The surface this binder covers lies on the target, an XRE family transcriptional regulator from Alteromonadales, a family known for binding DNA. One side of the patch is a helix carrying Q13, A14, Q16, S17 and M18, followed by K19 in a loop. Near it sit L62, V64 and Y68, and a further helix supplies E74, T78, C81 and L82. The patch is therefore mixed: greasy in places, polar or charged in others.

The binder is a nanobody, and it reaches this surface with its three variable loops, CDR1, CDR2 and CDR3. Residues are numbered sequentially along each chain.

Target sequence: MQVKSFFTERLKQARQSMKISQKDLGIKIGIDPGSASGRMNHYETGRHMPDIAILKKMATELNVPVNYFFCESEESATLACLIDKLDENGKRKLIQLLQAK

Starting binder sequence: EVQLVESGGGLVQPGGSLRLSCAASGFTVLSANMAWFRQAPGKEREGVSGISVLFGVTYYADSVKGRFTISSDNAKNTVYLQMNSLRPEDTAVYYCARFRAGGTDLDDPSEVDYWGKGTLVTVSS

This is the structural model for those sequences.
């Protein structure tokens, strides 16, 4: 199982769920409009892995944390998003809850 | 096991309102892309409205924009379709649907991996 397959699947799912085209997402993260569709397609098909700067821009635009792209399950991906929205007190309370199990 | 149970259908006069409910079990609605489809007699099943719950996105077929509102109550694991200003052409069996991961296309029922049994809405004088 390759890291590229988790990333490409999560990128496509998040983009589609936001109802944003490959071109529009590419433009929003700073890719030249003339190449945005092709470059985004290469990321979604695994031909190219974006560098960390592009990953951060994608995450911001899709309103997800960067680790979302590497979650294997829908549940893990959802948890990543919910945890990211917690402040530090919320995260501490969640740690306590999970340790009590 | 995934289950989708629709309720709220019935007979209503033109211009009236109904609220459909879809109680889901076997998965969390929060993590899903959900939709309502409908099928009138002799016609193909068509998409009505969708919601990407985690992402906070809702969308509608042109024929229902401004009249129908999709929403969710994540604590109850339930999706709703508020239908206002109903017309005779809205008469159909309404199906709750869960899209496969990333699915959102109201024009492609093959993106749906689970269907409810449907609830009948009849708009007639």
């Amino acid at each position: 199982m390759q890291v590229k397959s988790f990333f490409t699947e999560r990128l496509k799912q998040a983009r589609q769920s936001m109802k944003i085209s490959q071109k529009d997402l590419g433009i929003k993260i700073g890719i030249d409009p003339g190449s945005a569709s092709g470059r985004m397609n290469h990321y979604e098909t695994g031909r190219h892995m974006p560098d960390i700067a592009i990953l951060k821009k994608m995450a911001t635009e899709l309103n997800v944390p960067v680790n979302y792209f590497f979650c294997e399950s829908e549940e893990s991906a959802t948890l990543a998003c919910l945890i990211d929205k917690l402040d530090e007190n919320g995260k501490r309370k969640l740690i306590q809850l999970l340790q009590a199990k | 096991e995934v289950q989708l149970v629709e309720s709220g259908g019935g007979l209503v006069q033109p211009g009236g309102s109904l609220r459909l409910s879809c109680a889901a079990s076997g998965f969390t609605v929060l993590s899903a892309n959900m939709a309502w489809f409908r099928q009138a007699p002799g016609k193909e099943r068509e998409g009505v409205s969708g919601i990407s719950v985690l992402f906070g996105v809702t969308y509608y077929a042109d024929s229902v924009k401004g009249r129908f509102t999709i929403s969710s109550d994540n604590a109850k694991n339930t999706v709703y379709l508020q239908m206002n200003s109903l017309r005779p052409e809205d008469t159909a069996v309404y199906y709750c649907a869960r899209f496969r991961a990333g699915g959102t296309d109201l024009d492609d029922p093959s993106e749906v991996d689970y269907w409810g049994k449907g609830t009948l809405v009849t708009v007639s004088s």

All structures and all effects on binding below are computed, taken from a model's judgment of the predicted interface and not from experiment. The starting binder is the first "current lead". Each mutant is made from the current lead and replaces it only if binding is predicted to improve.

### N33→G, F55→Y, V57→R

Problem: Would the binder bind better or worse after N33→G in CDR1 together with F55→Y and V57→R in CDR2?

Solution: Much worse, by prediction, so the lead stays. In the lead, N33 hydrogen-bonds to the target's S17, F55 packs against A14, S17, M18 and V64, and V57 rests on M18. The mutant has no reliable predicted placement, so its new contacts can't be read. V57→R sets a charge where a greasy side chain met greasy M18, which may hurt, but the three mutations can't be separated.

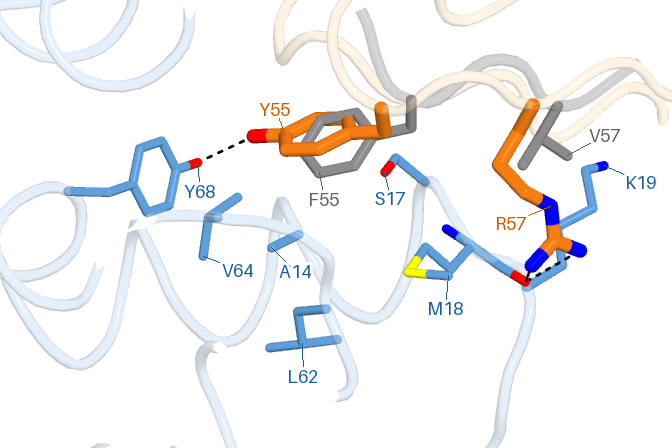
Close-up of F55→Y and V57→R near the target's A14, S17, M18, K19, L62, V64 and Y68, with old side chains gray, new ones orange and target residues blue. The close-ups each come from a single predicted structure, whose polar contacts are dashed; the description keeps to bonds found in a majority of the models.

### N33→H, S52→H, V57→T

Problem: Briefly: N33→H in CDR1 with S52→H and V57→T in CDR2, and binding?

Solution: Predicted to impair it, plainly though not drastically; the lead is kept. The binder shifts on the target. S52 had hydrogen-bonded to the backbone of S17 and packed on it; H52 turns to Q13 instead. H33 loses N33's bond to S17, while T57 gives up M18 for S17 and K19. Elsewhere F55 trades M18 for Y68, L30 leaves L82 and Y59 leaves K19. The new polar contacts probably don't repay the lost packing.

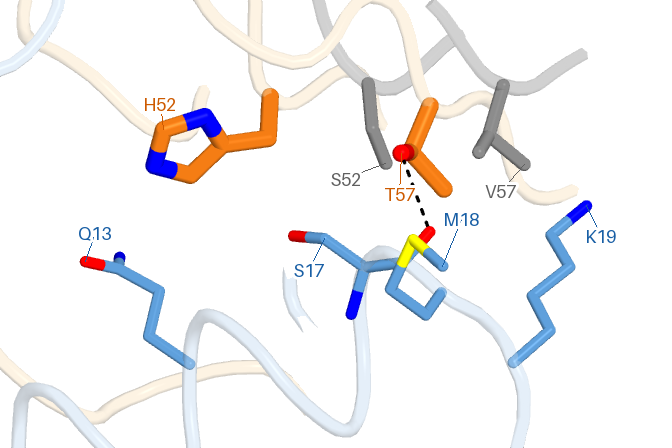
Close-up of S52→H and V57→T near the target's Q13, S17, M18 and K19.

### A101→P

Problem: After A101→P in CDR3, does the binder bind the target more or less avidly?

Solution: Far less avidly, according to the model, and the lead is unchanged. A101 only grazes the target's Q13, so there is little contact to lose, yet the mutant can't be placed with confidence. The contacts don't explain so large a drop.

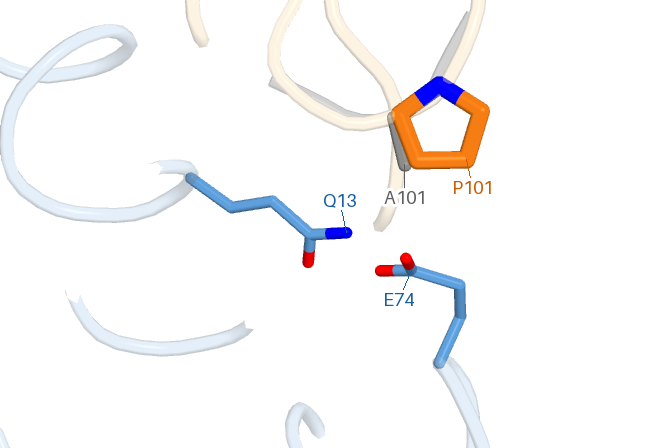
Close-up of A101→P, laid onto the earlier design's pose, near the target's Q13 and E74.

### S52→E, L54→G, T104→S

Problem: Is the mutant with S52→E and L54→G in CDR2, plus T104→S in CDR3, better, worse, or the same as the current lead for binding the target?

Solution: Much worse, as predicted, and it is set aside. In the lead, S52 bonds to and packs on S17, L54 packs on C81, and T104 also leans on S17. None of these can be traced in the mutant, whose position on the target is uncertain. Glycine removes the greasy side chain that L54 offers C81, a likely loss, but no single mutation can be blamed.

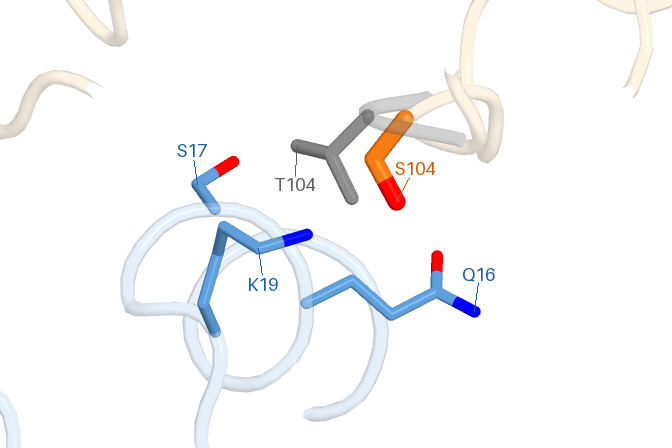
Close-up of T104→S, laid onto the earlier design's pose, near the target's Q16, S17 and K19.

### L30→G, Y59→R, G102→A

Problem: Would L30→G in CDR1, Y59→R in CDR2 and G102→A in CDR3, taken together, be considered an affinity-maturing change?

Solution: No, the set is predicted to erode affinity severely, and the lead stands. L30 packs on T78 and L82, Y59 packs on K19, and G102 lightly brushes Q13, Q16 and S17. The mutant gives no dependable arrangement to compare. Y59→R brings a positive charge towards K19, which is positive too, so repulsion may contribute; the share of each mutation remains unknown.

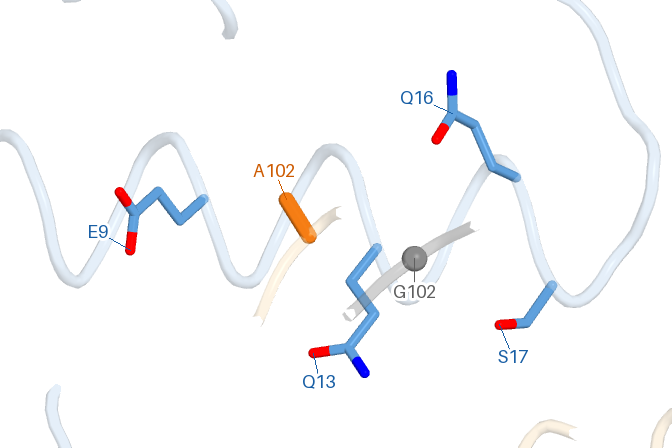
Close-up of G102→A near the target's E9, Q13, Q16 and S17.

### S31→R, L54→I, F55→L

Problem: I only have budget for mutants that improve binding. Does S31→R in CDR1 with L54→I and F55→L in CDR2 qualify?

Solution: It doesn't; predicted binding falls steeply, and the lead remains. S31 sits lightly beside E74 and T78, L54 packs on C81, and F55 spans A14, S17, M18 and V64. The model finds no trustworthy pose for the mutant. F55→L gives up an aromatic ring in a greasy area, a plausible cost, though this mutant alone can't show which mutation matters.

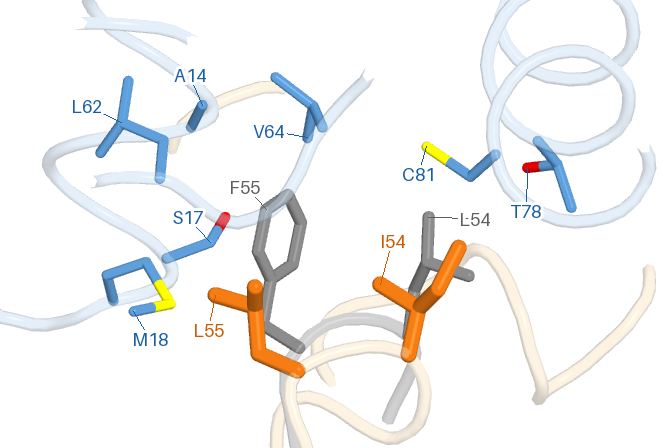
Close-up of L54→I and F55→L, laid onto the earlier design's pose, near the target's A14, S17, M18, L62, V64, T78 and C81.

### S52→N, F55→L, A101→P

Problem: Would the binder bind better or worse after S52→N and F55→L in CDR2 with A101→P in CDR3?

Solution: Much worse, the prediction says, so nothing is carried forward. The lead's S52 bond to S17, its broad F55 packing and its slight A101 touch on Q13 have no readable counterparts in the mutant. A101→P also fared badly by itself, and F55→L again removes the ring, but this combination doesn't divide the blame.

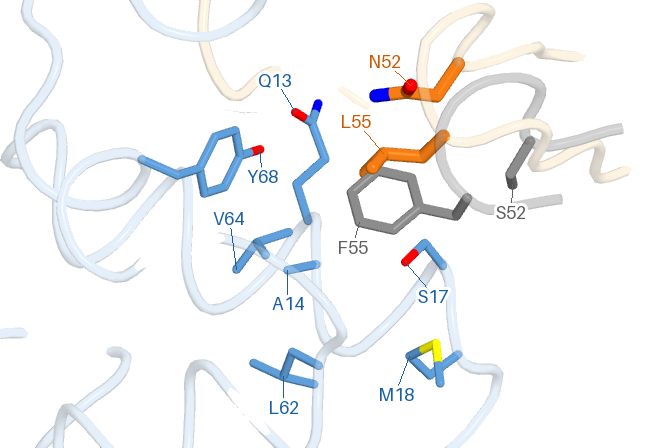
Close-up of S52→N and F55→L near the target's Q13, A14, S17, M18, L62, V64 and Y68.

### S52→L

Problem: Briefly: S52→L in CDR2, and binding?

Solution: It is predicted to impair binding badly, and the lead holds. Here the mutation stands alone, so the result belongs to it. S52 is small, hydrogen-bonds to the backbone of S17 and packs on that residue. With leucine the complex has no settled predicted pose. A likely reason is size: leucine is much bulkier than the serine it replaces.

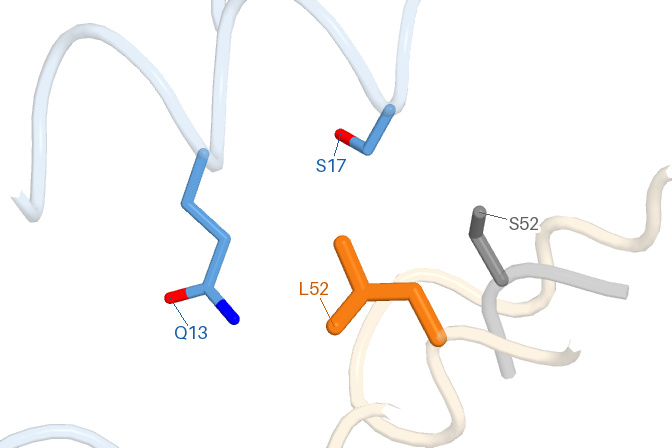
Close-up of S52→L near the target's Q13 and S17.

### N33→R

Problem: After N33→R in CDR1, does the binder bind the target more or less avidly?

Solution: Far less avidly, it is predicted; the lead is retained. This too is a single mutation. N33 hydrogen-bonds to S17, and no such bond can be confirmed for R33, because the mutant's pose is too uncertain. Arginine is longer and charged, and probably fits poorly where a compact, neutral side chain sat.

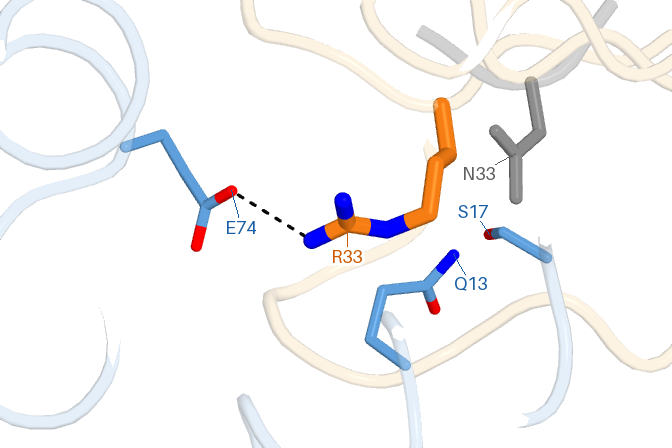
Close-up of N33→R near the target's Q13, S17 and E74.

### S52→A, A101→P, D113→A

Problem: Is the mutant with S52→A in CDR2 and A101→P and D113→A in CDR3 better, worse, or the same as the current lead for binding the target?

Solution: About the same, by prediction, so the lead is not replaced. A52 loses the hydrogen bond and merely grazes S17, whereas P101 now packs on Q13. Residue 113 has no steady contact before or after. The gain at Q13 may offset the loss at S17. Notably, A101→P is tolerated in this company, unlike on its own; the contacts don't say why.

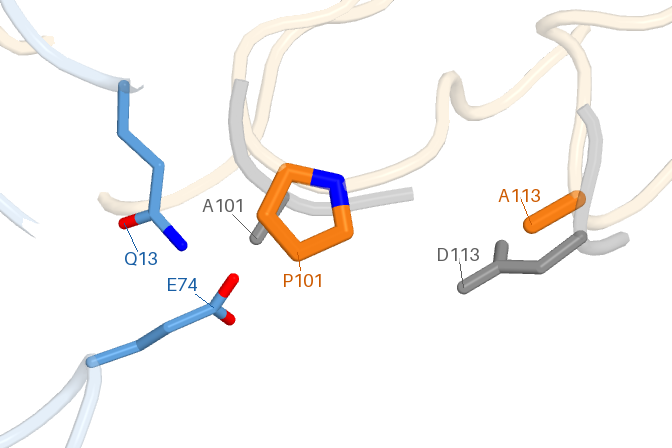
Close-up of A101→P and D113→A near the target's Q13 and E74.

### F55→L

Problem: Would F55→L in CDR2 be considered an affinity-maturing change?

Solution: No, it is predicted to erode affinity heavily, and the lead stays put. Alone, this mutation is enough to leave the complex without a confident pose. F55 packs on A14, S17, M18 and V64. Leucine is still greasy, so greasiness by itself seems insufficient; the larger aromatic ring probably matters.

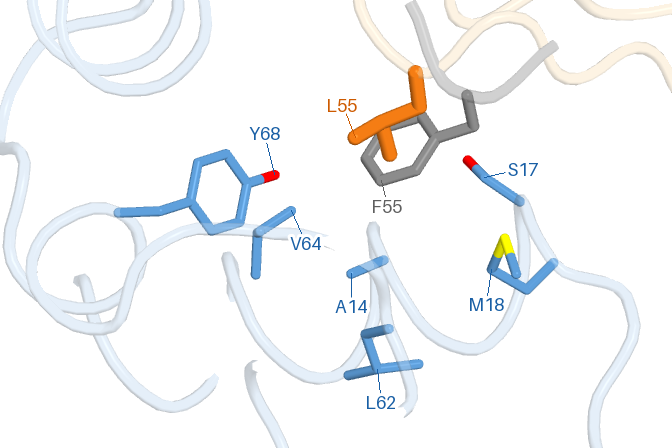
Close-up of F55→L near the target's A14, S17, M18, L62, V64 and Y68.

### L30→I

Problem: I only have budget for mutants that improve binding. Does L30→I in CDR1 qualify?

Solution: It qualifies; predicted binding goes up, and this mutant becomes the current lead. L30 packs on T78 and L82, while I30 keeps only L82. The side chain stays greasy and equal in size, differing in shape. The contact list, one shorter at this position, doesn't account for the gain.

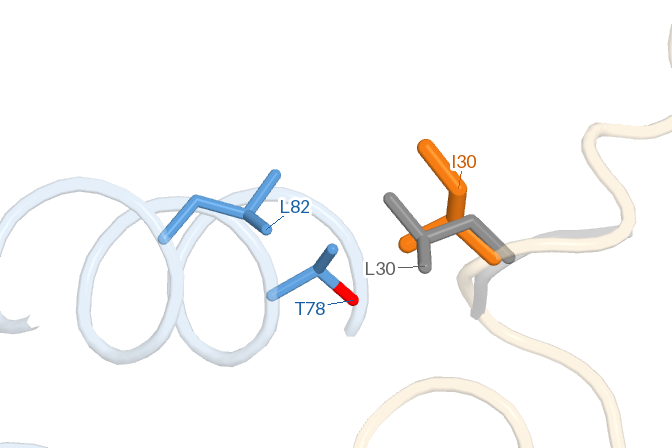
Close-up of L30→I near the target's T78 and L82.

### Y59→G

Problem: Would the binder, now carrying I30, bind better or worse after Y59→G in CDR2?

Solution: Much worse, in the model's estimate, so the I30 lead is kept. Y59 packs on K19; G59 hardly meets it. V57 moves onto K19, but I30 loses L82 and S52 loses both its hydrogen bond to S17 and its packing there. Glycine has no side chain to cover K19, and that gap probably unsettles the neighbouring contacts.

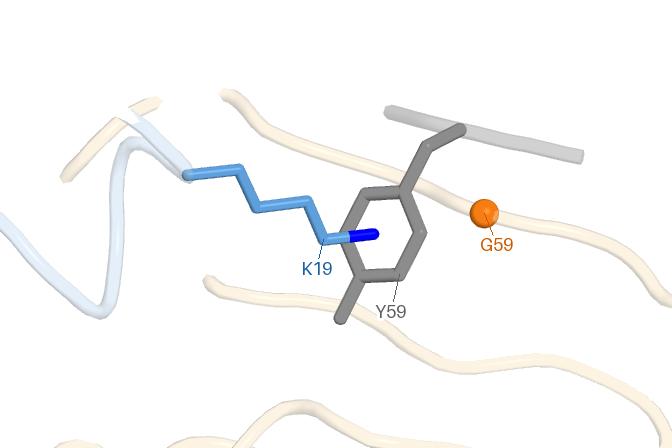
Close-up of Y59→G near the target's K19.

### S52→A, A101→P, E111→Q

Problem: Briefly: S52→A in CDR2 with A101→P and E111→Q in CDR3, and binding?

Solution: Essentially no effect is predicted, and the lead is unchanged. A52 again drops the bond to S17 and only skims it. In this lead A101 already packs on Q13, and P101 does the same. Residue 111 makes no steady contact in either form. Losing the S52 bond seems affordable in this combination, perhaps because alanine is small enough to fit.

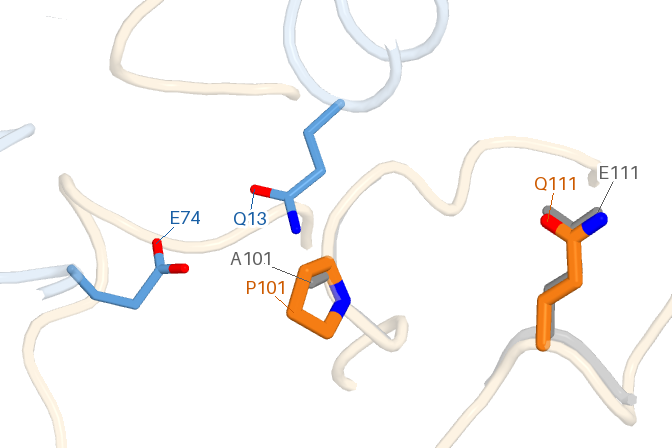
Close-up of A101→P and E111→Q near the target's Q13 and E74.

### F55→I, A101→L, T104→G

Problem: After F55→I in CDR2 with A101→L and T104→G in CDR3, does the binder bind the target more or less avidly?

Solution: Far less avidly, it is predicted, and the lead survives. There F55 packs on A14, S17 and M18, A101 on Q13, and T104 on S17 and K19. The mutant's placement is too doubtful to show what replaces them. Isoleucine, like leucine, lacks the aromatic ring, which may weigh here, but the other two mutations could also contribute.

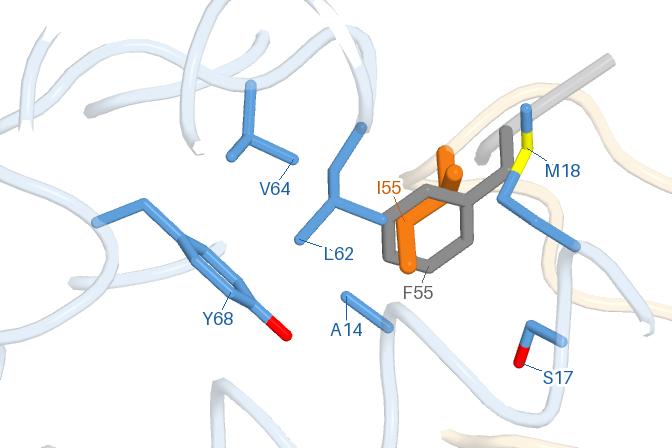
Close-up of F55→I near the target's A14, S17, M18, L62, V64 and Y68.

### T28→N, A101→P, V112→I

Problem: Is the mutant with T28→N in CDR1 and A101→P and V112→I in CDR3 better, worse, or the same as the current lead for binding the target?

Solution: Better, by prediction, and it becomes the new lead. P101 packs on Q13 as A101 did, and residues 28 and 112 have no steady contact before or after. The visible gain is indirect: I30 now also packs on T78. Any effect of the mutations on loop shape would be a guess, and the credit can't be divided among them.

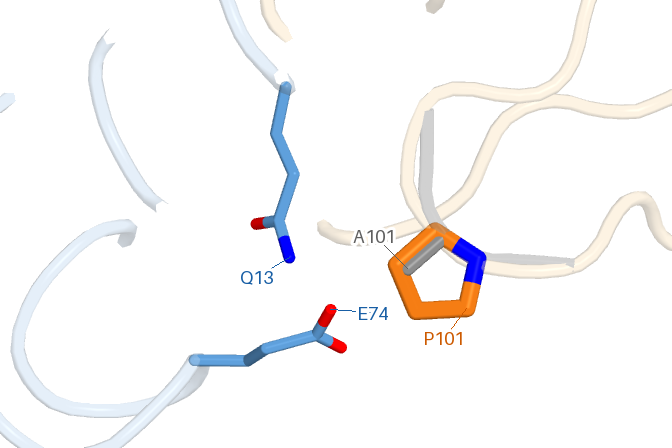
Close-up of A101→P near the target's Q13 and E74.

### S31→K

Problem: Would S31→K in CDR1 be considered an affinity-maturing change?

Solution: No, it is predicted to erode affinity strongly, and the lead stays. S31 hydrogen-bonds to T78. K31 instead forms a salt bridge with E75, an apparently sensible pairing of opposite charges, but I30 loses its packing on T78. The new bridge probably doesn't make up for the contacts lost around T78.

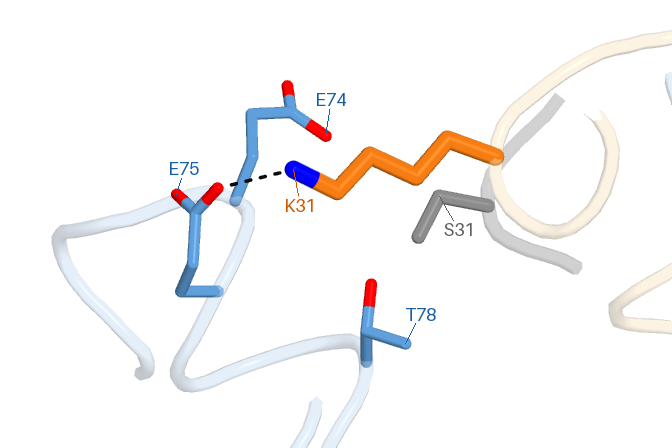
Close-up of S31→K near the target's E74, E75 and T78.

### The final design

The best design overall is the lead carrying T28→N, L30→I, A101→P and V112→I. It is predicted to bind far better than the starting binder, with moderate confidence in its interface.

Final binder sequence: EVQLVESGGGLVQPGGSLRLSCAASGFNVISANMAWFRQAPGKEREGVSGISVLFGVTYYADSVKGRFTISSDNAKNTVYLQMNSLRPEDTAVYYCARFRPGGTDLDDPSEIDYWGKGTLVTVSS

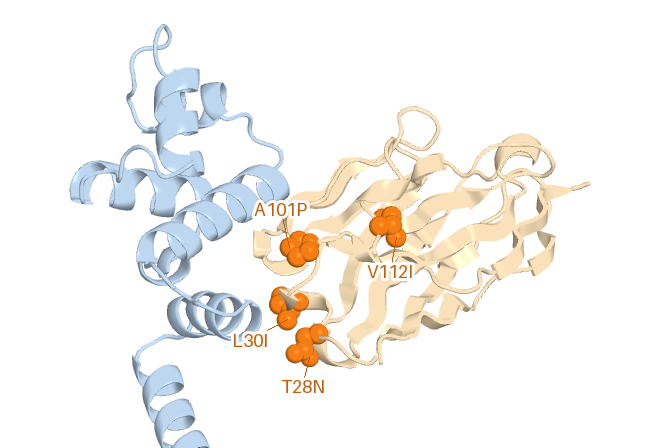
The whole final complex, with the target pale blue, the binder pale orange and the side chains that differ from the start shown as orange spheres.

### What this target wants from a binder

The predictions favor a CDR2 centered on an aromatic, greasy side chain at 55, set against A14, S17, M18 and V64. Leucine fails there alone; tyrosine and isoleucine fail only in combinations, so their own effects are less certain. Position 59 needs a side chain that covers K19: tyrosine serves, and glycine does not. Position 52 favors something small. Serine bonds to S17, alanine is tolerated in company, and leucine is strongly disfavored.

In CDR1, compact, neutral N33 suits S17, and arginine there is best avoided. Greasy isoleucine at 30 is preferred to leucine. S31 suits T78, and lysine's attraction to E75 is no substitute.

In CDR3, proline at 101 can sit on Q13, but its value depends on the rest of the design: it does badly alone in the starting binder and well in the final combination. L54, V57 and T104 also touch the target, but they were changed only alongside other residues, so keeping them is the cautious choice, not a proven need.